Biochemist: Which surface does this antibody Fv cover on its target, the thiamine biosynthesis protein ThiS from Thermodesulfobacteriota?

The target sequence is: MRITVNGQPETTTARTIDQLIFGKGLIPERLVVEHNRVVVPQAQWPDSQLQEDDVLELLSFVGGG

The starting Fv is: VH: QVQLVQSGAEVKKPGASVKVSCKASGYTFTDYVIHWVRQAPGQGLEWVGWIDPDLGKTFYAQKFRGRVTMTRDTSISTAYMELSRLRSDDTAVYYCARDLSKLIPDGFAYWGRGTLVTVSS VL: QAVLTQPPSVSGAPGQRVTISCTGSSSNIGAGGKVHWYQQLPGTAPKLLIYGNNKRPSGVPDRFSGSKSGTSASLAITGLQAEDEADYYCQSADEIIMTLVFGGGTQLTVL

Computed backbone of the complex, before any changes:
């Protein structure tokens, strides 16, 4: 499946947002995900299906600060 | 210097539970995830799960879900892993480890010395 | 379930170059994640040797190097020394089974 993450095209086998985030090794509590221009809360990631040509923006932040 | 100091070796019977501790020092405990990794005698490394100590959020490898519980006490900078319904193939050295970086998945830079858990009748 | 495959053993003489392969799949090494390498000396905890495919932590000599291509990764050790005799593990994340996965380990013998 071909998707775009932070403006860069990539191929993934992930079916859901949580699988994609886990495969990148990112810490879920320190991440904001925008899926096709919509912010998706962490609780919804397991149910958020990825599709061909999806656009994701992954924004990380330093804790607390 | 970062240190992870683990509790001592344990001998358990099948069906029991074990709780291993990992006391952190030399850094801000709530800023970094703690991983648990085990190694059966003569075998390779196997990831058990992680805990983010800030809010106590956990993620467990599927193999251990339903049997493992990871907790922490931020007042003493200590992480815990409890494994229940033990069986002989749970015999292993259990390591706690911390990531190198708090934002980027840069591998496990700091390791405890391991806690041997032996499960035998 | 994805398993990272490493040769069970490799050997080399002092001063030689050895490589250790780590073969995965599209759901782990072939995904957007990173590959890390650990050295485990006999009777000790693992030590981070290479992170982020090819980066060395402070204190690791530049004779250790890593690379990643496609679904595979490689650890290279040049100028082989007796103290390099250890077990070596690669590690990645698998996005399908949502597990951090290790290779089976490679025992390096220095002859």
């Amino acid at each position: 499946m071909r998707i775009t993450v932070n403006g860069q095209p990539e191929t993934t086998t992930a079916r859901t947002i949580d699988q994609l985030i886990f495969g990148k090794g990112l810490i879920p509590e320190r991440l904001v995900v925008e899926h096709n221009r919509v912010v998706v809360p962490q609780a919804q990631w397991p149910d958020s299906q990825l599709q061909e040509d999806d656009v994701l923006e992954l924004l990380s932040f330093v804790g607390g600060g | 210097q970062v240190q992870l100091v683990q509790s001592g070796a344990e001998v358990k019977k099948p069906g029991a539970s074990v709780k291993v501790s990992c006391k952190a020092s030399g850094y801000t405990f709530t800023d970094y995830v703690i991983h648990w990794v085990r190694q059966a005698p003569g075998q390779g490394l196997e990831w058990v799960g992680w805990i983010d100590p800030d809010l106590g959020k956990t993620f467990y490898a599927q193999k251990f879900r339903g049997r493992v519980t990871m907790t922490r006490d931020t007042s003493i900078s200590t992480a815990y892993m409890e494994l229940s319904r033990l069986r002989s193939d749970d015999t292993a050295v259990y390591y706690c480890a911390r990531d190198l970086s708090k934002l980027i998945p840069d591998g496990f830079a700091y390791w405890g010395r391991g806690t041997l858990v032996t499960v035998s009748s | 379930q994805a398993v990272l495959t490493q040769p069970p053993s490799v050997s080399g003489a002092p001063g030689q170059r050895v490589t250790i392969s780590c073969t995965g799949s599209s759901s782990n090494i072939g995904a957007g994640g990173k590959v890390h390498w650990y050295q485990q000396l006999p009777g000790t905890a693992p030590k981070l040797l290479i992170y982020g495919n090819n980066k060395r932590p402070s204190g690791v000599p530049d004779r250790f190097s890593g690379s990643k291509s496609g679904t595979s990764a490689s650890l290279a050790i040049t100028g082989l020394q007796a103290e390099d005799e250890a077990d070596y593990y690669c590690q990645s994340a698998d996005e399908i089974i949502m597990t951090l996965v290790f290779g089976g380990g490679t025992q390096l013998t220095v002859l």

Structural biologist: It covers a short helix and its flanking segments. I prefix heavy and light chain residues with H: and L:, leave target residues bare, and number each chain sequentially. On the helix, Phe22 is surrounded by H:Trp47, H:Trp50, H:Phe59, L:Ala93, L:Met98 and L:Leu100. CDR-L3 also reaches Thr12 to Ala14, while the heavy chain covers the loop from Gly25 to Arg30. All structures and binding outcomes here are computed predictions, not measurements.

Biochemist: Call the best design so far the template. How does H:V33L/H:W50V/L:D94F/L:E95T compare with it?

Structural biologist: It probably underperforms by a wide margin. In the template, H:Val33 touches Ile27, H:Trp50 lies against Phe22 and Pro28, L:Asp94 grazes Phe22, and L:Glu95 hydrogen-bonds to Thr12, Thr13 and Ala14. The candidate has no reliable pose. Shrinking the tryptophan and glutamate may sacrifice those contacts, but no mutation is isolated.

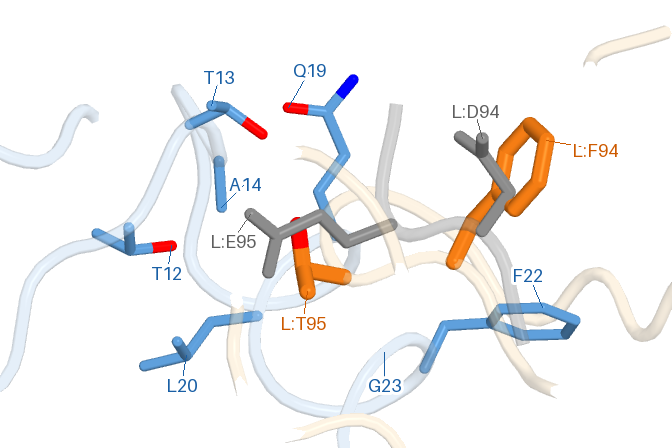
L:E95T/L:D94F is overlaid on the template's pose near Thr12, Thr13, Ala14 and Phe22, with old side chains gray, new ones orange and target residues blue. Throughout, dashed lines are the polar contacts of just the one model drawn; the description keeps to bonds found in a majority of the models.

Biochemist: Would a colleague be justified in expecting weaker binding from H:L103F/L:E95L, or not?

Structural biologist: Yes, predicted binding is far weaker. In CDR-H3, H:Phe103 meets Arg30 where the leucine meets Val62. L:Leu95 rests against Ala14, Gln19 and Gly23 but cannot make the glutamate's hydrogen bonds. Despite new contacts with Leu26 and Thr13 elsewhere, H:Trp47 and L:Ala93 leave Phe22, which suggests a poorer fit around the helix.

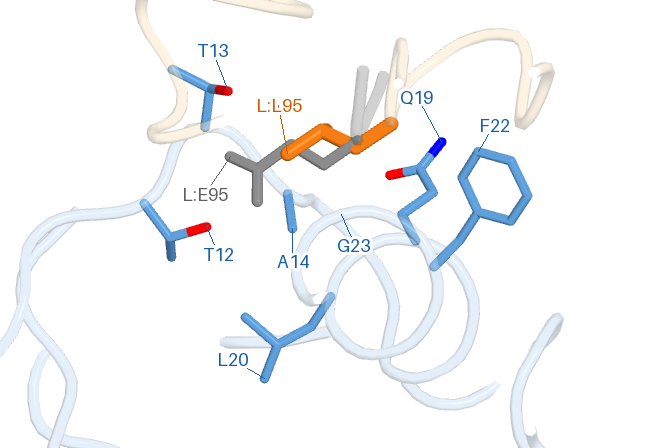
L:E95L is shown with Thr13, Ala14, Gln19 and Gly23.

Biochemist: What is L:D94M/L:E95Y likely to do to binding?

Structural biologist: Likely diminish it greatly. Neighbouring CDR-L3 carboxylates, one at the edge of Phe22 and one bonded to Thr12 and Thr13, become bulkier neutral groups. Lost hydrogen bonds or an altered loop shape could be responsible, but there is no dependable pose to check.

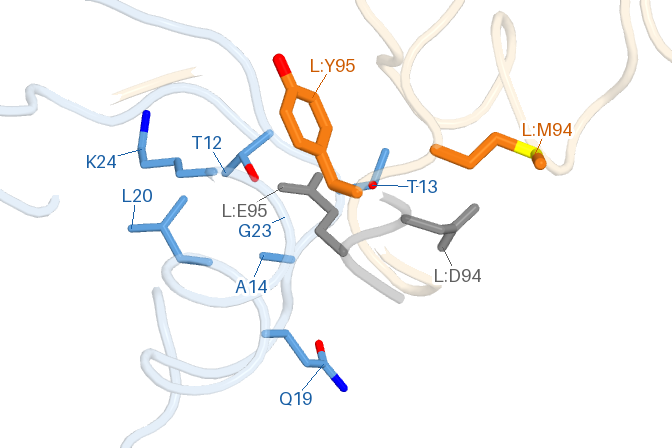
L:D94M/L:E95Y is shown with Thr12, Thr13, Ala14 and Gln19.

Biochemist: In which direction does binding move with H:F59V/L:I96S?

Structural biologist: Sharply downward, in the prediction. H:Phe59 in CDR-H2 borders Phe22, while L:Ile96 leans on Thr13 and bonds to Gln19 through its backbone. Both replacements are smaller, so I suspect lost nonpolar packing, although the candidate cannot be placed with confidence.

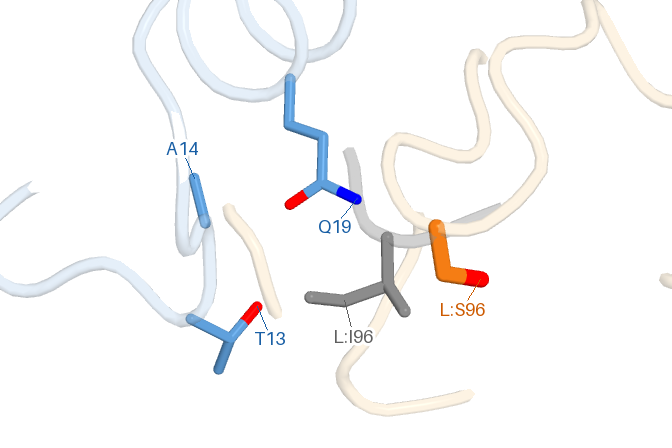
L:I96S is shown with Thr13, Ala14 and Gln19.

Biochemist: Should I prioritize making H:F59Y/H:P105T/L:S27R/L:T99F?

Structural biologist: No, expected binding falls. H:Tyr59 keeps the Phe22 contact, and H:Thr105 adds hydrogen bonds to the Gly25 backbone, where proline only packs. L:Arg27 and L:Phe99 remain peripheral, near Thr13 and Phe22 respectively. However, H:Trp47 loses Phe22 and L:Glu95 stops packing against Thr13, which may outweigh the new bonds.

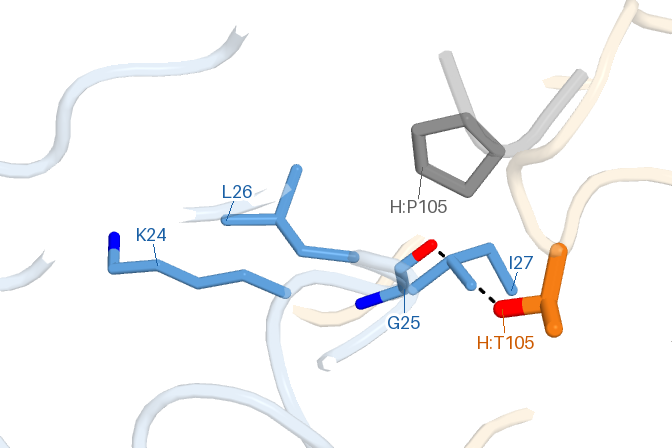
H:P105T is shown with Lys24, Gly25, Leu26 and Ile27.

Biochemist: How would you characterise the impact of H:T30E on the bound state?

Structural biologist: Its modelled stability is essentially unaltered. This CDR-H1 position bonds to Arg30 through its backbone before and after, which may explain why the side chain matters little. H:Leu103 gains contact with Arg30 without evident benefit. The template remains the starting design.

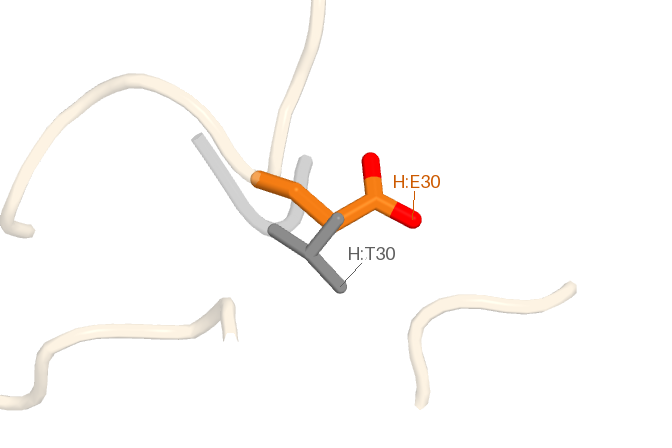
H:T30E is shown with no target residue close enough to draw.

Biochemist: Evaluate L:M98N against the template.

Structural biologist: It probably underperforms severely. L:Met98 in CDR-L3 lies along Asp18, Gln19 and Phe22 on the helix, and with asparagine no convincing pose emerges. This is a single mutation, so the loss belongs to this position. A short polar amide presumably cannot cover the surface that a long, flexible, nonpolar chain does.

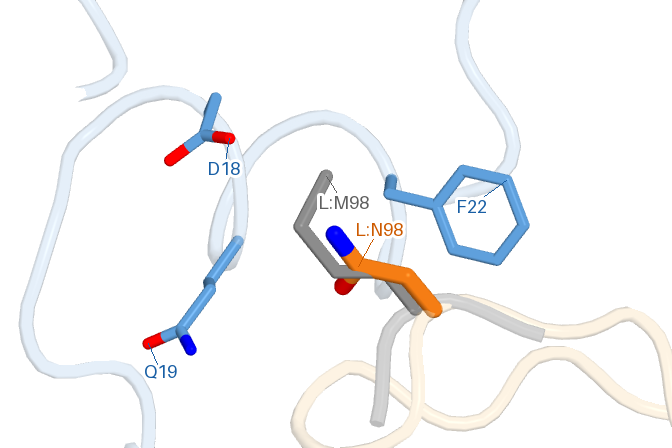
L:M98N is shown with Asp18, Gln19 and Phe22.

Biochemist: Would my colleague be justified in expecting weaker binding from L:A93I/L:E95N, or not?

Structural biologist: Yes, computed binding is much weaker. L:Ile93 still touches Phe22 and Gly23, but the shorter L:Asn95 bonds only to Thr13. Packing disappears between H:Trp50 and Pro28, L:Ile96 and Thr13, and L:Leu100 and Phe22. New contacts, including a salt bridge from H:Asp54 to Arg30, apparently cannot compensate. Either mutation could be responsible.

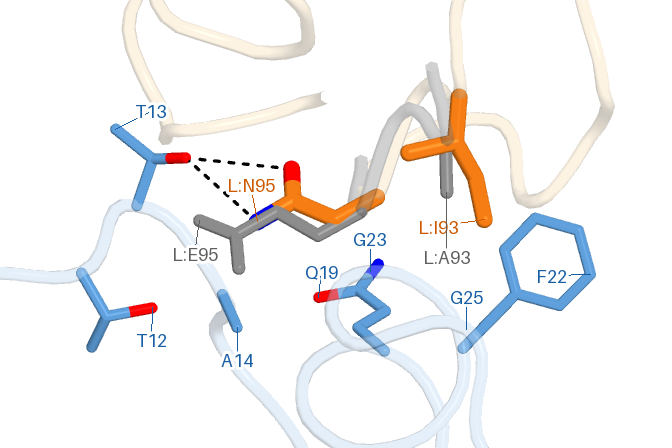
L:A93I/L:E95N is shown with Thr13, Ala14, Phe22 and Gly23.

Biochemist: What is H:L103I/L:G33N/L:D94W/L:M98I likely to do?

Structural biologist: Likely weaken binding greatly, leaving no trustworthy pose. In the template, H:Leu103 touches Val62, L:Gly33 skims Gly23 and Lys24, and L:Asp94 skims Phe22. Larger residues at those light chain sites might crowd the helix, and branched isoleucine might not reproduce the reach of L:Met98. I cannot separate these effects.

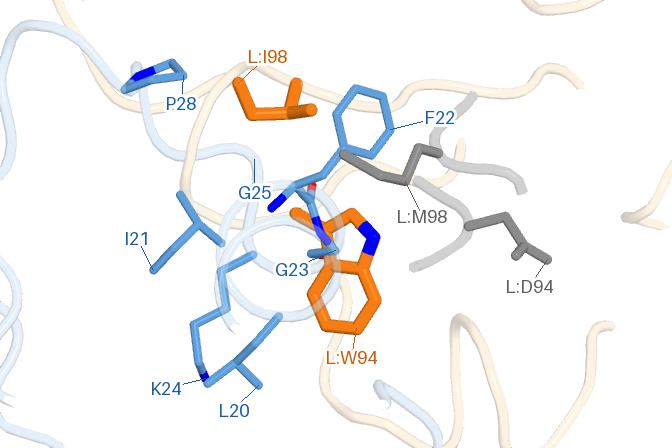
L:D94W/L:M98I is overlaid on the template's pose near Phe22, Gly23 and Lys24.

Biochemist: Which way does binding go with H:K57H/H:P105Q/L:E95T/L:L100W?

Structural biologist: No clear change is predicted, so the template stays. H:His57 keeps the contact with Glu29. L:Thr95 gives up the hydrogen bonds and rests on Ala14 and Gln19, while L:Trp100 scarcely reaches Phe22 and H:Trp50 loses it. Meanwhile, H:Gln105 bonds to the Lys24 backbone and H:Ile104 to the Gly25 backbone. These gains may offset the losses, and L:Glu95 is evidently replaceable in this combination.

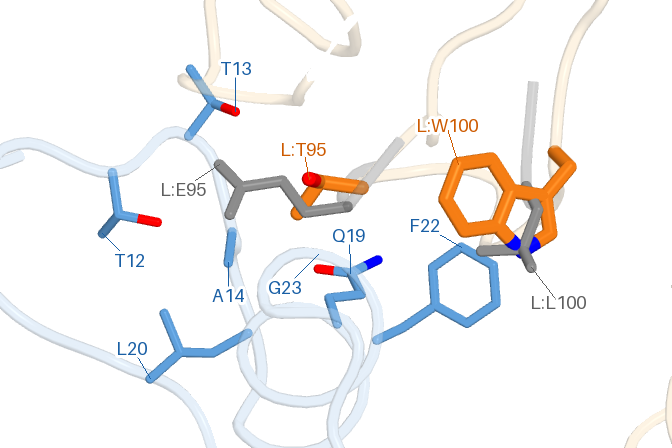
L:E95T/L:L100W is shown with Thr13, Ala14, Gln19 and Phe22.

Biochemist: Does H:L103Y deserve priority?

Structural biologist: Not particularly, as expected binding is about the same. Tyrosine keeps the Val62 contact and adds packing and a hydrogen bond with Arg30, but H:Trp50 comes off Phe22. That may be an even trade, and the mutation is not kept.

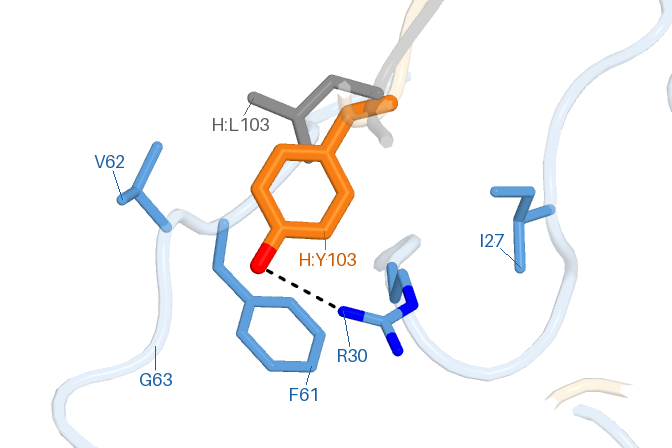
H:L103Y is shown with Ile27, Arg30 and Val62.

Biochemist: How does L:A93P affect the bound state?

Structural biologist: The bound state is predicted to be stabilised, and this candidate becomes the template. Proline touches Phe22 and Gly23 just as alanine does, so the contacts do not explain the gain. Its ring restricts the backbone and may hold CDR-L3 in a shape that suits the helix.

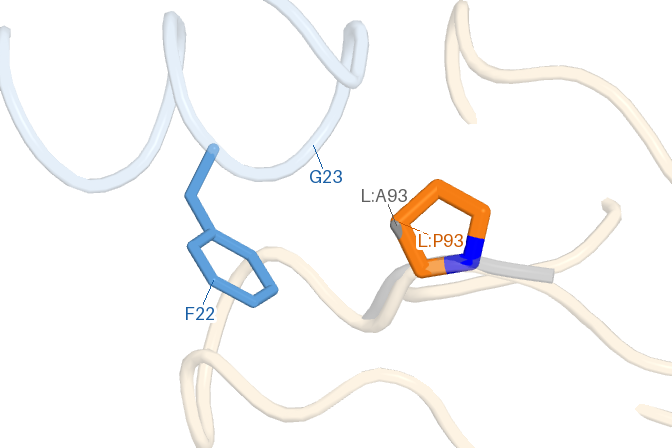
L:A93P is shown with Phe22 and Gly23.

Biochemist: How does H:L103E compare with this template?

Structural biologist: It probably matches it, and is not carried forward. Glutamate lies against Val62 as leucine does. With tyrosine also tolerated, this position seems fairly indifferent to side chain chemistry.

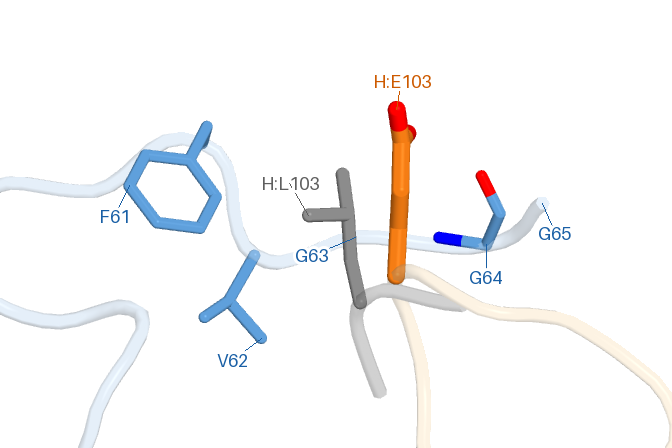
H:L103E is shown with Phe61, Val62 and Gly63.

Biochemist: Would my colleague be justified in expecting weaker binding from H:D52N/H:K102E, or not?

Structural biologist: No, predicted binding is stronger, and both mutations join the template. H:Asp52 in CDR-H2 forms a salt bridge with Arg30 but sits near the like charge of Glu29. Neutral H:Asn52 instead hydrogen-bonds to Glu29. In CDR-H3, H:Lys102 hardly reaches Ile27 and Arg30, whereas H:Glu102 forms a salt bridge with Arg30. Together they plausibly relieve repulsion while keeping the arginine paired, though neither is assessed alone.

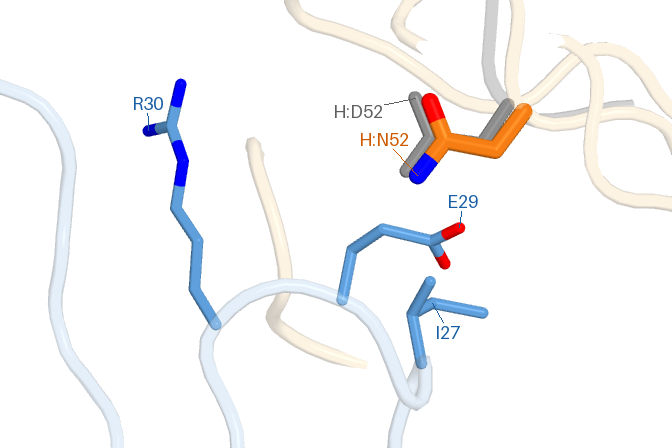
H:D52N is shown with Ile27, Glu29 and Arg30.

Biochemist: What is H:V33Y/H:I104S/H:P105L/H:D106G likely to do to binding?

Structural biologist: Likely enhance it, so these mutations are kept. H:Tyr33 retains the Ile27 contact and adds a hydrogen bond to Glu29. H:Leu105 extends its packing from Gly25 to Ile27 and forms a backbone hydrogen bond with Gly25, possibly using the amide hydrogen that proline lacks. H:Ser104 only brushes the loop, where isoleucine has no steady contact, and H:Gly106 stays clear like the aspartate. H:Leu55 replaces H:Asn52 and H:Lys57 in packing against Glu29, and H:Trp50 loses Pro28. The gain belongs to the whole set.

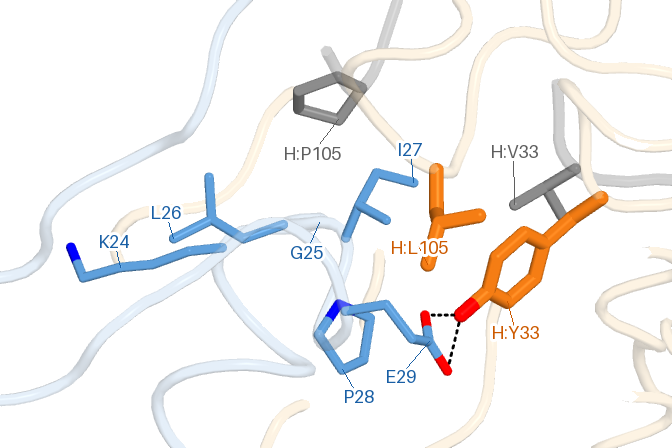
H:V33Y/H:P105L is shown with Gly25, Ile27 and Glu29.

Biochemist: Which design is best overall?

Structural biologist: The one carrying L:A93P, H:D52N/H:K102E and H:V33Y/H:I104S/H:P105L/H:D106G. Its interface is confidently modelled, and its predicted binding is far better than the starting design's.

Its sequence is: VH: QVQLVQSGAEVKKPGASVKVSCKASGYTFTDYYIHWVRQAPGQGLEWVGWINPDLGKTFYAQKFRGRVTMTRDTSISTAYMELSRLRSDDTAVYYCARDLSELSLGGFAYWGRGTLVTVSS VL: QAVLTQPPSVSGAPGQRVTISCTGSSSNIGAGGKVHWYQQLPGTAPKLLIYGNNKRPSGVPDRFSGSKSGTSASLAITGLQAEDEADYYCQSPDEIIMTLVFGGGTQLTVL

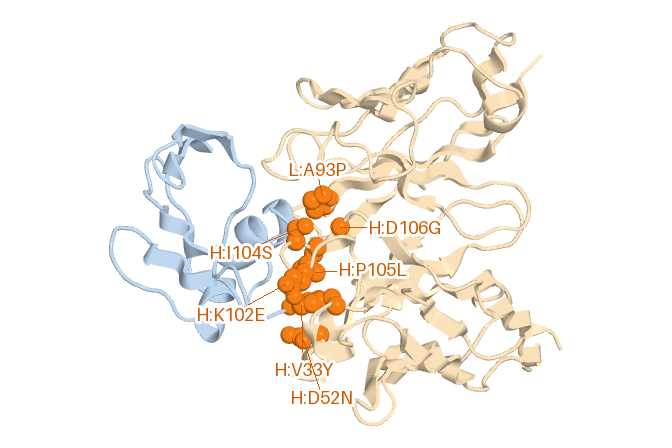
The whole final complex is shown with the target pale blue, the binder pale orange and side chains that differ from the start as orange spheres.

Biochemist: What does this target want from a binder?

Structural biologist: The predictions favor an aromatic and aliphatic enclosure for Phe22, built from H:Trp47, H:Trp50, H:Phe59, L:Pro93, L:Met98 and L:Leu100. Single mutations give the clearest support to the rigid L:Pro93 and the long, nonpolar L:Met98. Beside them, L:Glu95 supplies hydrogen bonds from Thr12 to Ala14, and L:Ile96 covers Thr13.

Along the loop after the helix, where the evidence comes from combined mutations, they favor neutral hydrogen-bonding partners for Glu29 (H:Tyr33 and H:Asn52), an acid for Arg30 (H:Glu102), and a nonpolar residue that covers Ile27 and bonds to the Gly25 backbone (H:Leu105).

They argue against an acid beside Glu29, smaller side chains around Phe22, and bulky replacements for L:Asp94, although the last appear only in combinations. Most candidates that replace L:Glu95 also fare poorly, while the single mutations at H:Thr30 and H:Leu103 bring no predicted benefit.